Q: A phenylalanine on one of the target's helices sits among the binder's nonpolar side chains. The target is a Mor transcription activator domain-containing protein from Alphaproteobacteria, with this sequence: MSAVIREIESVIGKKGLPLLLTRYSGQKVCVPRPENLHGKHDLVTFLGNEVAKKFCTRFGGNQMYIPMNNAARIFSRNQAIIKDYSTGMTVNDLARRHGISIRTVAKALNGK

The starting design is an 87-residue minibinder: SKKKKVLKLLKRAIKKAKDPEKKKLLKFVAKAAKSGEVDEDFPDALQKKMDDKNMFIAMMIFQLAQFIMSGQFKAAKILIKQLMKND

In silico complex, binder last:
Amino acid sequence: MSAVIREIESVIGKKGLPLLLTRYSGQKVCVPRPENLHGKHDLVTFLGNEVAKKFCTRFGGNQMYIPMNNAARIFSRNQAIIKDYSTGMTVNDLARRHGISIRTVAKALNGK
Amino acid sequence: SKKKKVLKLLKRAIKKAKDPEKKKLLKFVAKAAKSGEVDEDFPDALQKKMDDKNMFIAMMIFQLAQFIMSGQFKAAKILIKQLMKND
Repeated sequence: MSAVIREIESVIGKKGLPLLLTRYSGQKVCVPRPENLHGKHDLVTFLGNEVAKKFCTRFGGNQMYIPMNNAARIFSRNQAIIKDYSTGMTVNDLARRHGISIRTVAKALNGK
Repeated sequence: SKKKKVLKLLKRAIKKAKDPEKKKLLKFVAKAAKSGEVDEDFPDALQKKMDDKNMFIAMMIFQLAQFIMSGQFKAAKILIKQLMKND
């Protein structure tokens, strides 16, 4: 586990870290100062108001690179697959859209 | 209604759940969905109910709440069915 991830975990906890990674892994985040954090900000939507304020208090005012996390990437991809499937996309369409096998799409829809 | 169908399926998932943590979190989401108390403070409240033993199940339930909040009830039903398979 990288030093950046350990520091984030120390601030937002073992429960907050996966939520942050699901939204932001592999991305640069412009972290607002806590006074600029509003209720509809992505950070509040994914972390909740309390945890988002802690994150912004420690890291606010800077751009911050969130290291890539493969488990979070796969979880986010599988959420997108579920959403697209629910709108009527076929398993073949999903495989093409996400650049993965039909088998992997089926696993995502079954919760694997 | 579509929301009522999701709540019925969620009730079935709660009865079927063997894992106490899964059952607890599903009940919390169901209560919030019925009362309309799924707002900006809900992620904080859900995190307080979670433990860190099975973060995969907790993350699925968190996503379920987000599908319900955004009115994506068909996606919510797919996720509930997944939760019913994973004991």

How do they meet?

A: That residue is target Phe75. Binder helix 4 covers it, along with target Pro18 and Leu19. Helix 3 lies near target Lys15 and Glu50, and helix 5 reaches target Ile82 and Asn110. All structures and effects here are predictions, with no measurements behind them.

Q: With that design as the reference, what do binder changes M59Y and Q66W do?

A: Predicted binding is greatly reduced. Met59 rests on target Pro18, Leu19, Thr22 and Phe75, while Gln66 grazes target Thr45 and Phe46. The rings may crowd this surface, but the mutant cannot be placed reliably.

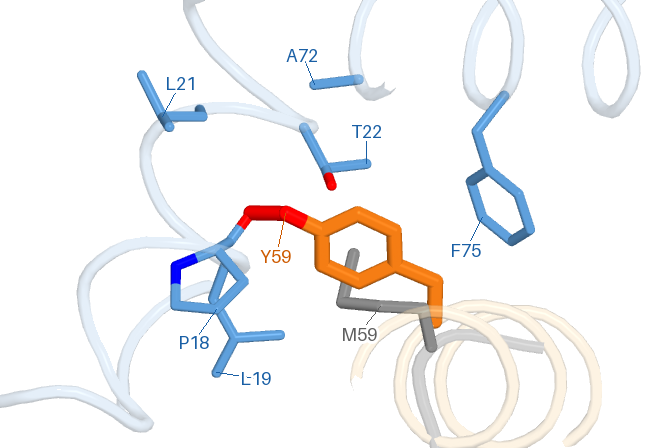
M59Y near target Pro18, Leu19 and Phe75, with the old side chain gray, the new one orange and target residues blue. These views use one predicted model apiece and draw its polar contacts as dashes; the text counts only contacts that most of the models share.

Q: What about F67K, Q72H and L79M?

A: A large predicted loss, with no dependable pose. In the reference, Phe67 covers target Ile82 and Lys83, Gln72 meets that lysine, and Leu79 brushes the isoleucine. Lys67 would trade a nonpolar ring for a possibly repelled charge.

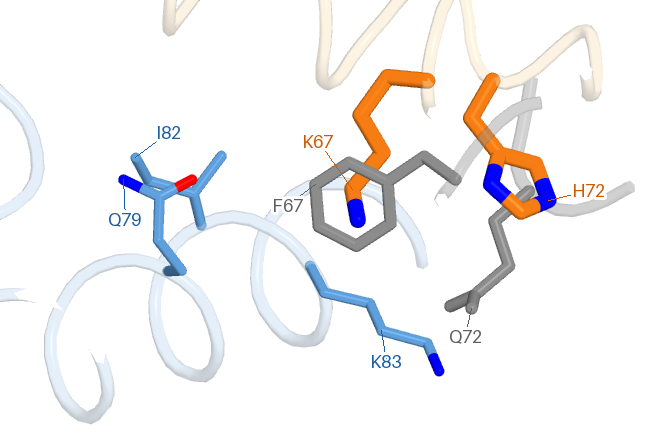
F67K and Q72H beside target Gln79, Ile82 and Lys83.

Q: And D44Y with M50K?

A: This mutant is predicted to bind far worse. Asp44 hydrogen-bonds to the target backbone from Asn49 to Val51, and Met50 lies against target Lys15. Lys50 might repel that lysine, though the new arrangement is uncertain.

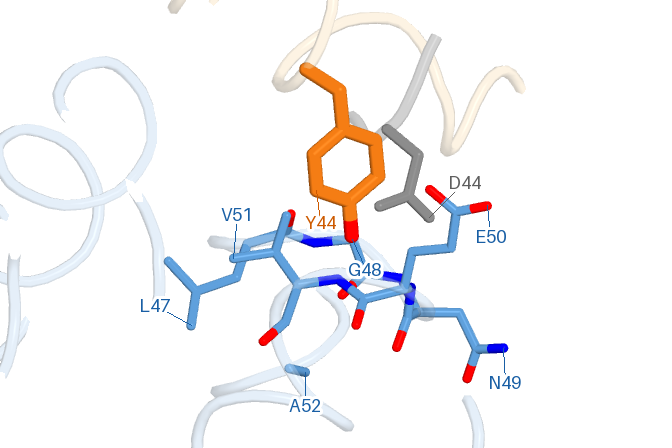
D44Y laid onto the reference pose, near target Asn49, Glu50 and Val51.

Q: How do K48D and M60F fare?

A: The predicted effect is strongly negative. Lys48 forms a salt bridge with target Glu50, and Met60 touches target Phe75. Like charges or extra bulk could be responsible; no trustworthy pose settles it.

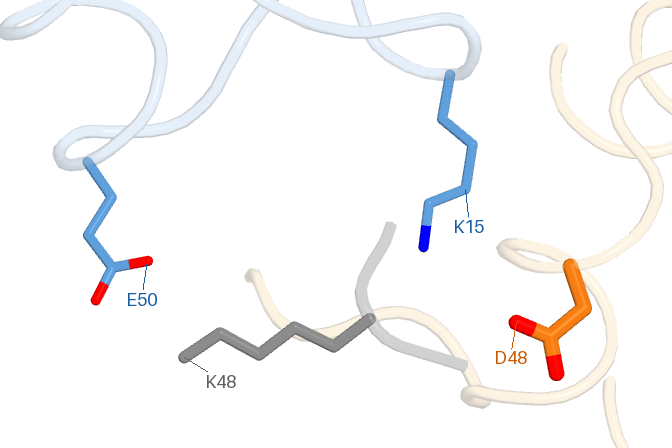
K48D overlaid on the reference pose, with target Lys15 and Glu50.

Q: What follows from Q47L and M59H?

A: Predicted binding is sharply reduced, and the placement is unclear. Leucine cannot make Gln47's side-chain hydrogen bond to the backbone of target Leu47, and histidine may be too polar for Met59's greasy patch.

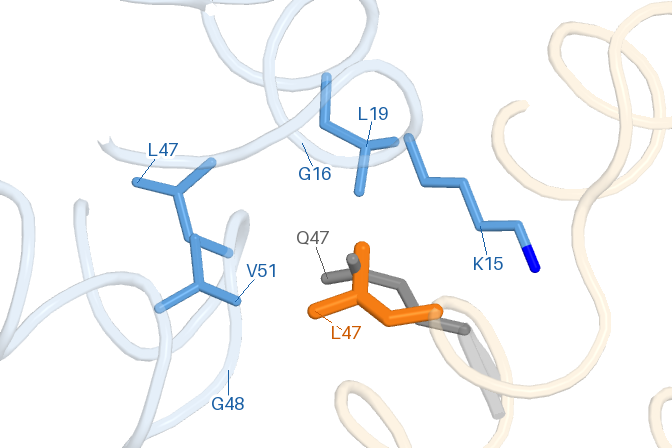
Q47L among target Lys15, Leu19 and Leu47.

Q: And M50Q, F67Q and K85Q?

A: They are predicted to be highly deleterious. The binder shifts, with Gln50 meeting target Glu9 and Lys14 instead of Lys15. Gln67 only skims target Gln79, and Gln85 loses the hydrogen bond to target Asn110. Removing nonpolar anchors plausibly lets it slide.

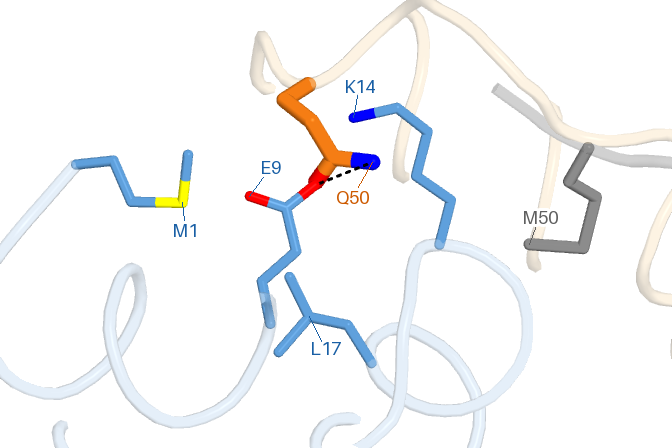
M50Q near target Glu9 and Lys14, with the old binder laid onto the new pose.

Q: What do V38L, Q47M and Q82N give?

A: A predicted gain, so this becomes the reference. Met47 gives up glutamine's bond to target Leu47 but nestles against target Lys15, Leu19 and Val51, which seem to suit a flexible nonpolar chain. Asn82 bonds to the target backbone at Leu109 and Gly111 rather than Ala108 and Leu109. Leu38, like the valine, makes no lasting contact. No single change can take the credit.

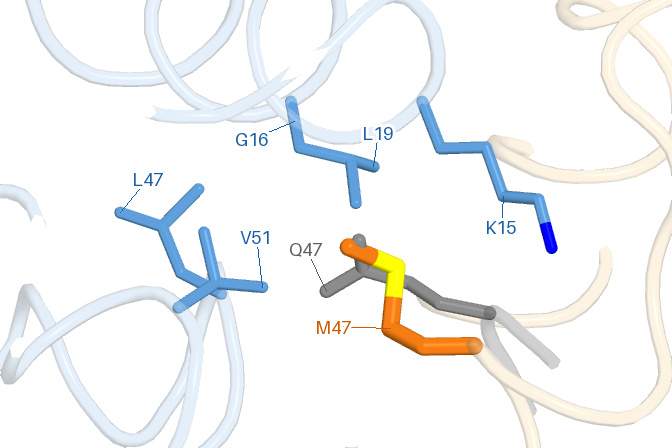
Q47M among target Lys15, Leu19 and Val51.

Q: How about M50Y and Q72D?

A: The pair is predicted to bind much worse, and yields no reliable pose. Tyrosine may fit poorly where Met50 meets target Lys15. Aspartate should suit target Lys83, Gln72's neighbor, but any attraction appears insufficient.

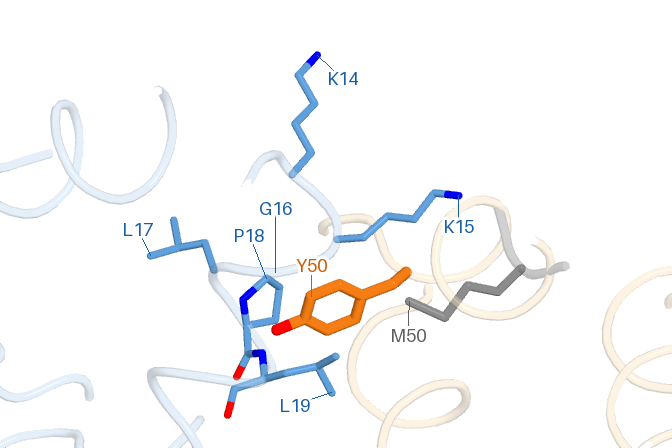
M50Y laid onto the reference pose, by target Lys15, Pro18 and Leu19.

Q: And F56M with F67W?

A: Predicted binding is improved, and both changes enter the reference. Met56 keeps the contact with target Phe75. Trp67 lies on target Gln79 and Ile82 instead of Ile82 and Lys83, perhaps covering that helix better with its broader ring. Binder Lys48 also regains its salt bridge, absent from the previous reference.

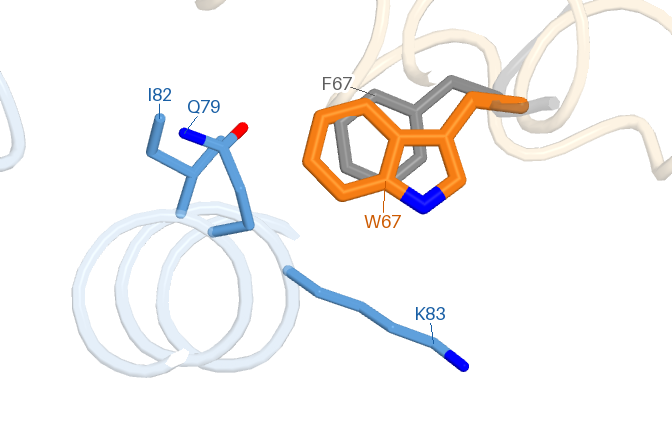
F67W beside target Gln79, Ile82 and Lys83.

Q: What happens with K48E and Q72E?

A: There is a large predicted loss, although Glu72 adds a salt bridge to target Lys83. Glu48 forfeits the bridge to target Glu50 and may be repelled, as Asp48 might be.

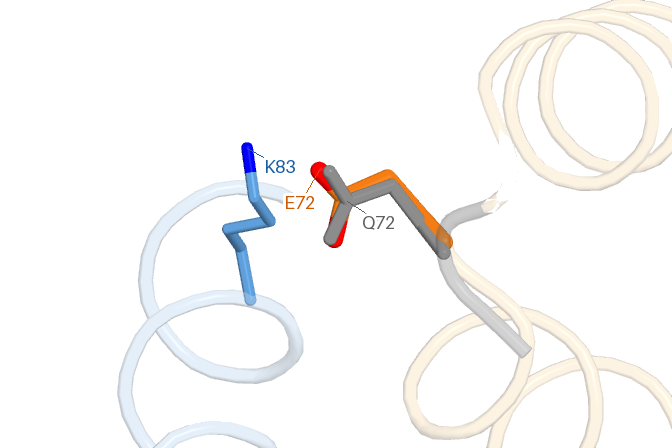
Q72E next to target Lys83.

Q: What about P43M and M59F?

A: Their predicted effect is very negative. Met43 loses proline's faint touch on target Val44, Thr45 and Gly48. Phe59 still meets target Pro18 and Phe75, but binder Met50 and Asp52 lose their packing against target Lys15 and Lys14. A rigid ring may prop the surfaces apart.

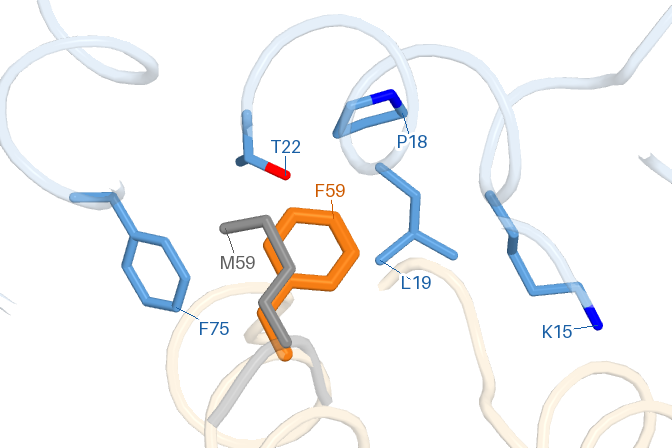
M59F among target Pro18, Leu19 and Phe75.

Q: And P43A with M47F?

A: Predicted binding is heavily reduced. The binder moves: Ala43 meets target Lys15, while Phe47 leaves target Leu19, Leu47 and Val51 and just reaches Lys14. Methionine's niche may not accommodate a ring.

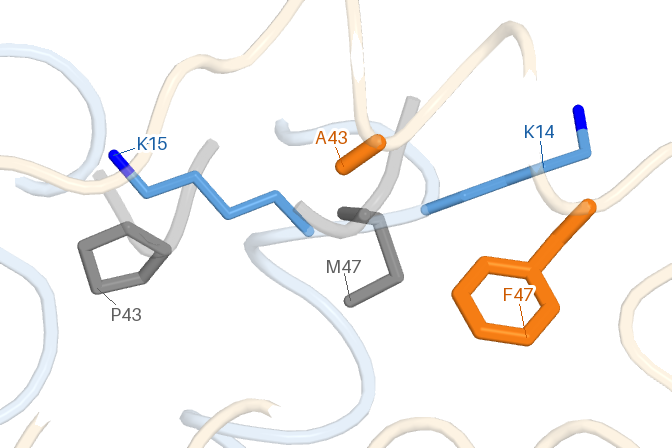
M47F and P43A near target Lys14 and Lys15, with the old binder laid onto the new pose.

Q: How do D52T and Q66N compare?

A: They are predicted to be deleterious. Thr52 keeps aspartate's contact with target Lys14. Asn66 loses glutamine's hydrogen bond to the backbone of target Thr45 and its contact with target Phe46, probably because it is shorter.

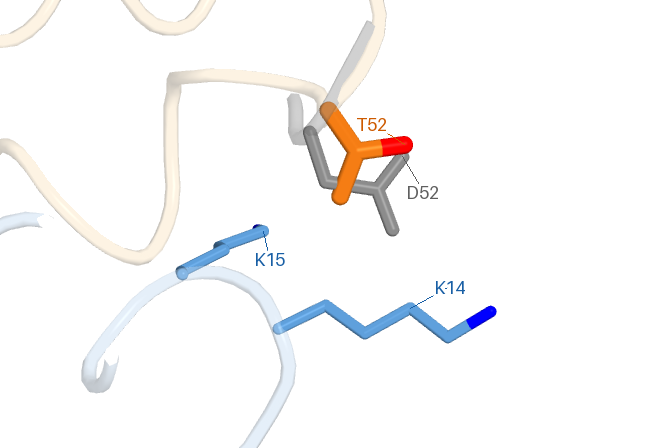
D52T beside target Lys14 and Lys15.

Q: What about K2E and D44K?

A: This mutant is predicted to bind better and becomes the reference. Position 2 stays off the interface. Lys44 has no stable contact, giving up aspartate's hydrogen bonds to the target backbone but also its like-charge encounter with target Glu50. Binder Leu38 and Pro43 now settle on target Phe46, while Lys48 loses its bridge. Relief of repulsion may permit this repacking.

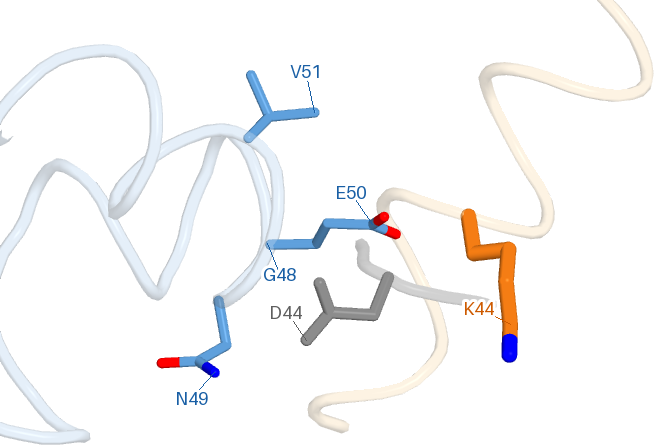
D44K near target Gly48, Asn49 and Glu50.

Q: And Q63W, I78M and L79I?

A: A steep predicted loss. Trp63 adds target Thr22 and Phe46 to glutamine's partners, Phe75 and Gln79. Met78 exchanges target Ser86 for Leu109, and position 79 remains marginal. Elsewhere, binder Leu38 leaves target Phe46 and binder Leu46 leaves target Leu19, so the new ring may displace useful packing.

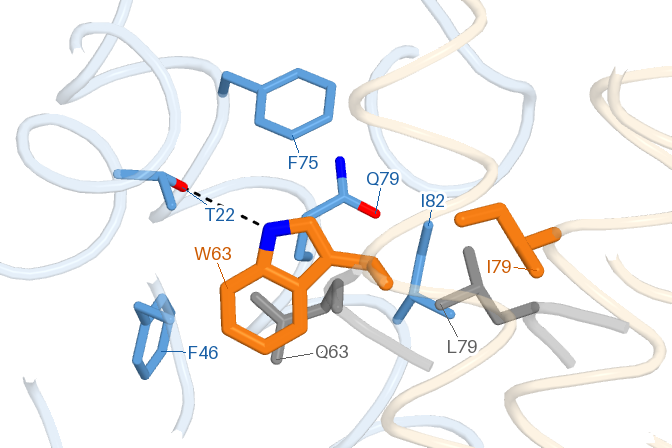
Q63W and L79I with target Thr22, Phe46, Phe75 and Gln79.

Q: What do L38N and N82F do?

A: They are predicted to be strongly deleterious. Asn38 loses leucine's hold on target Thr45 and Phe46. Phe82 stays by target Asn110 and Gly111 but lacks the hydrogen bond to target Leu109. The binder shifts off target Leu19, and either change could be the cause.

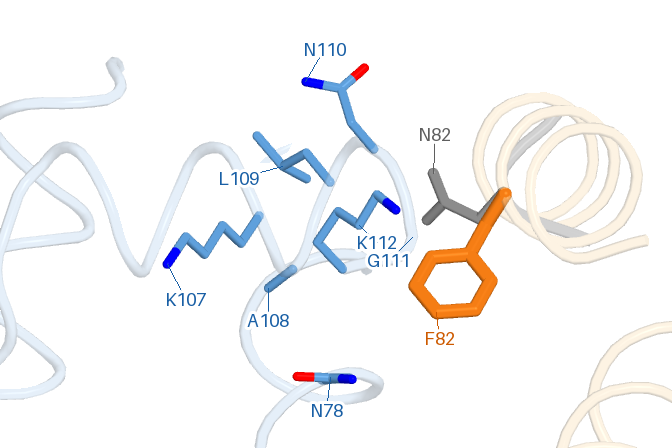
N82F near target Leu109, Asn110 and Gly111, with the old binder laid onto the new pose.

Q: Which design is best overall?

A: The one carrying K2E, V38L, D44K, Q47M, F56M, F67W and Q82N. It is predicted to bind far better than the start, with a confidently modelled interface: SEKKKVLKLLKRAIKKAKDPEKKKLLKFVAKAAKSGELDEDFPKALMKKMDDKNMMIAMMIFQLAQWIMSGQFKAAKILIKNLMKND

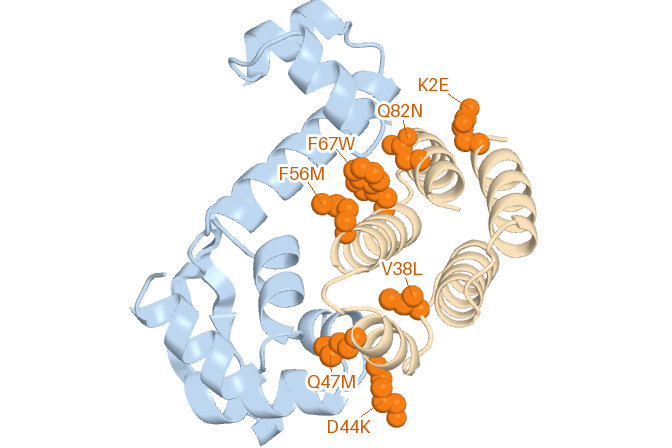
The whole final complex, with the target pale blue, the binder pale orange and side chains that differ from the start as orange spheres.

Q: What does this target want from a binder?

A: The predictions favor a flexible nonpolar center: binder Met47, Met50, Met56 and Met59, with Leu46 and Phe62, spread over target Pro18, Leu19, Val51 and Phe75. On the flanks they favor binder Leu38 and Pro43 against target Phe46, and a large aromatic at 67, with Ile78, over target Ile82. Polar binder residues add hydrogen bonds: Gln66 to target Arg23, Asn82 to the backbone of target Leu109, and Lys85 to target Asn110.

They disfavor rings at binder positions 47, 50, 59, 63 and 82, polar replacements at 38, 50 and 67, and acids at 44 or 48, near target Glu50. Every mutant combines changes, so each of these preferences remains an inference.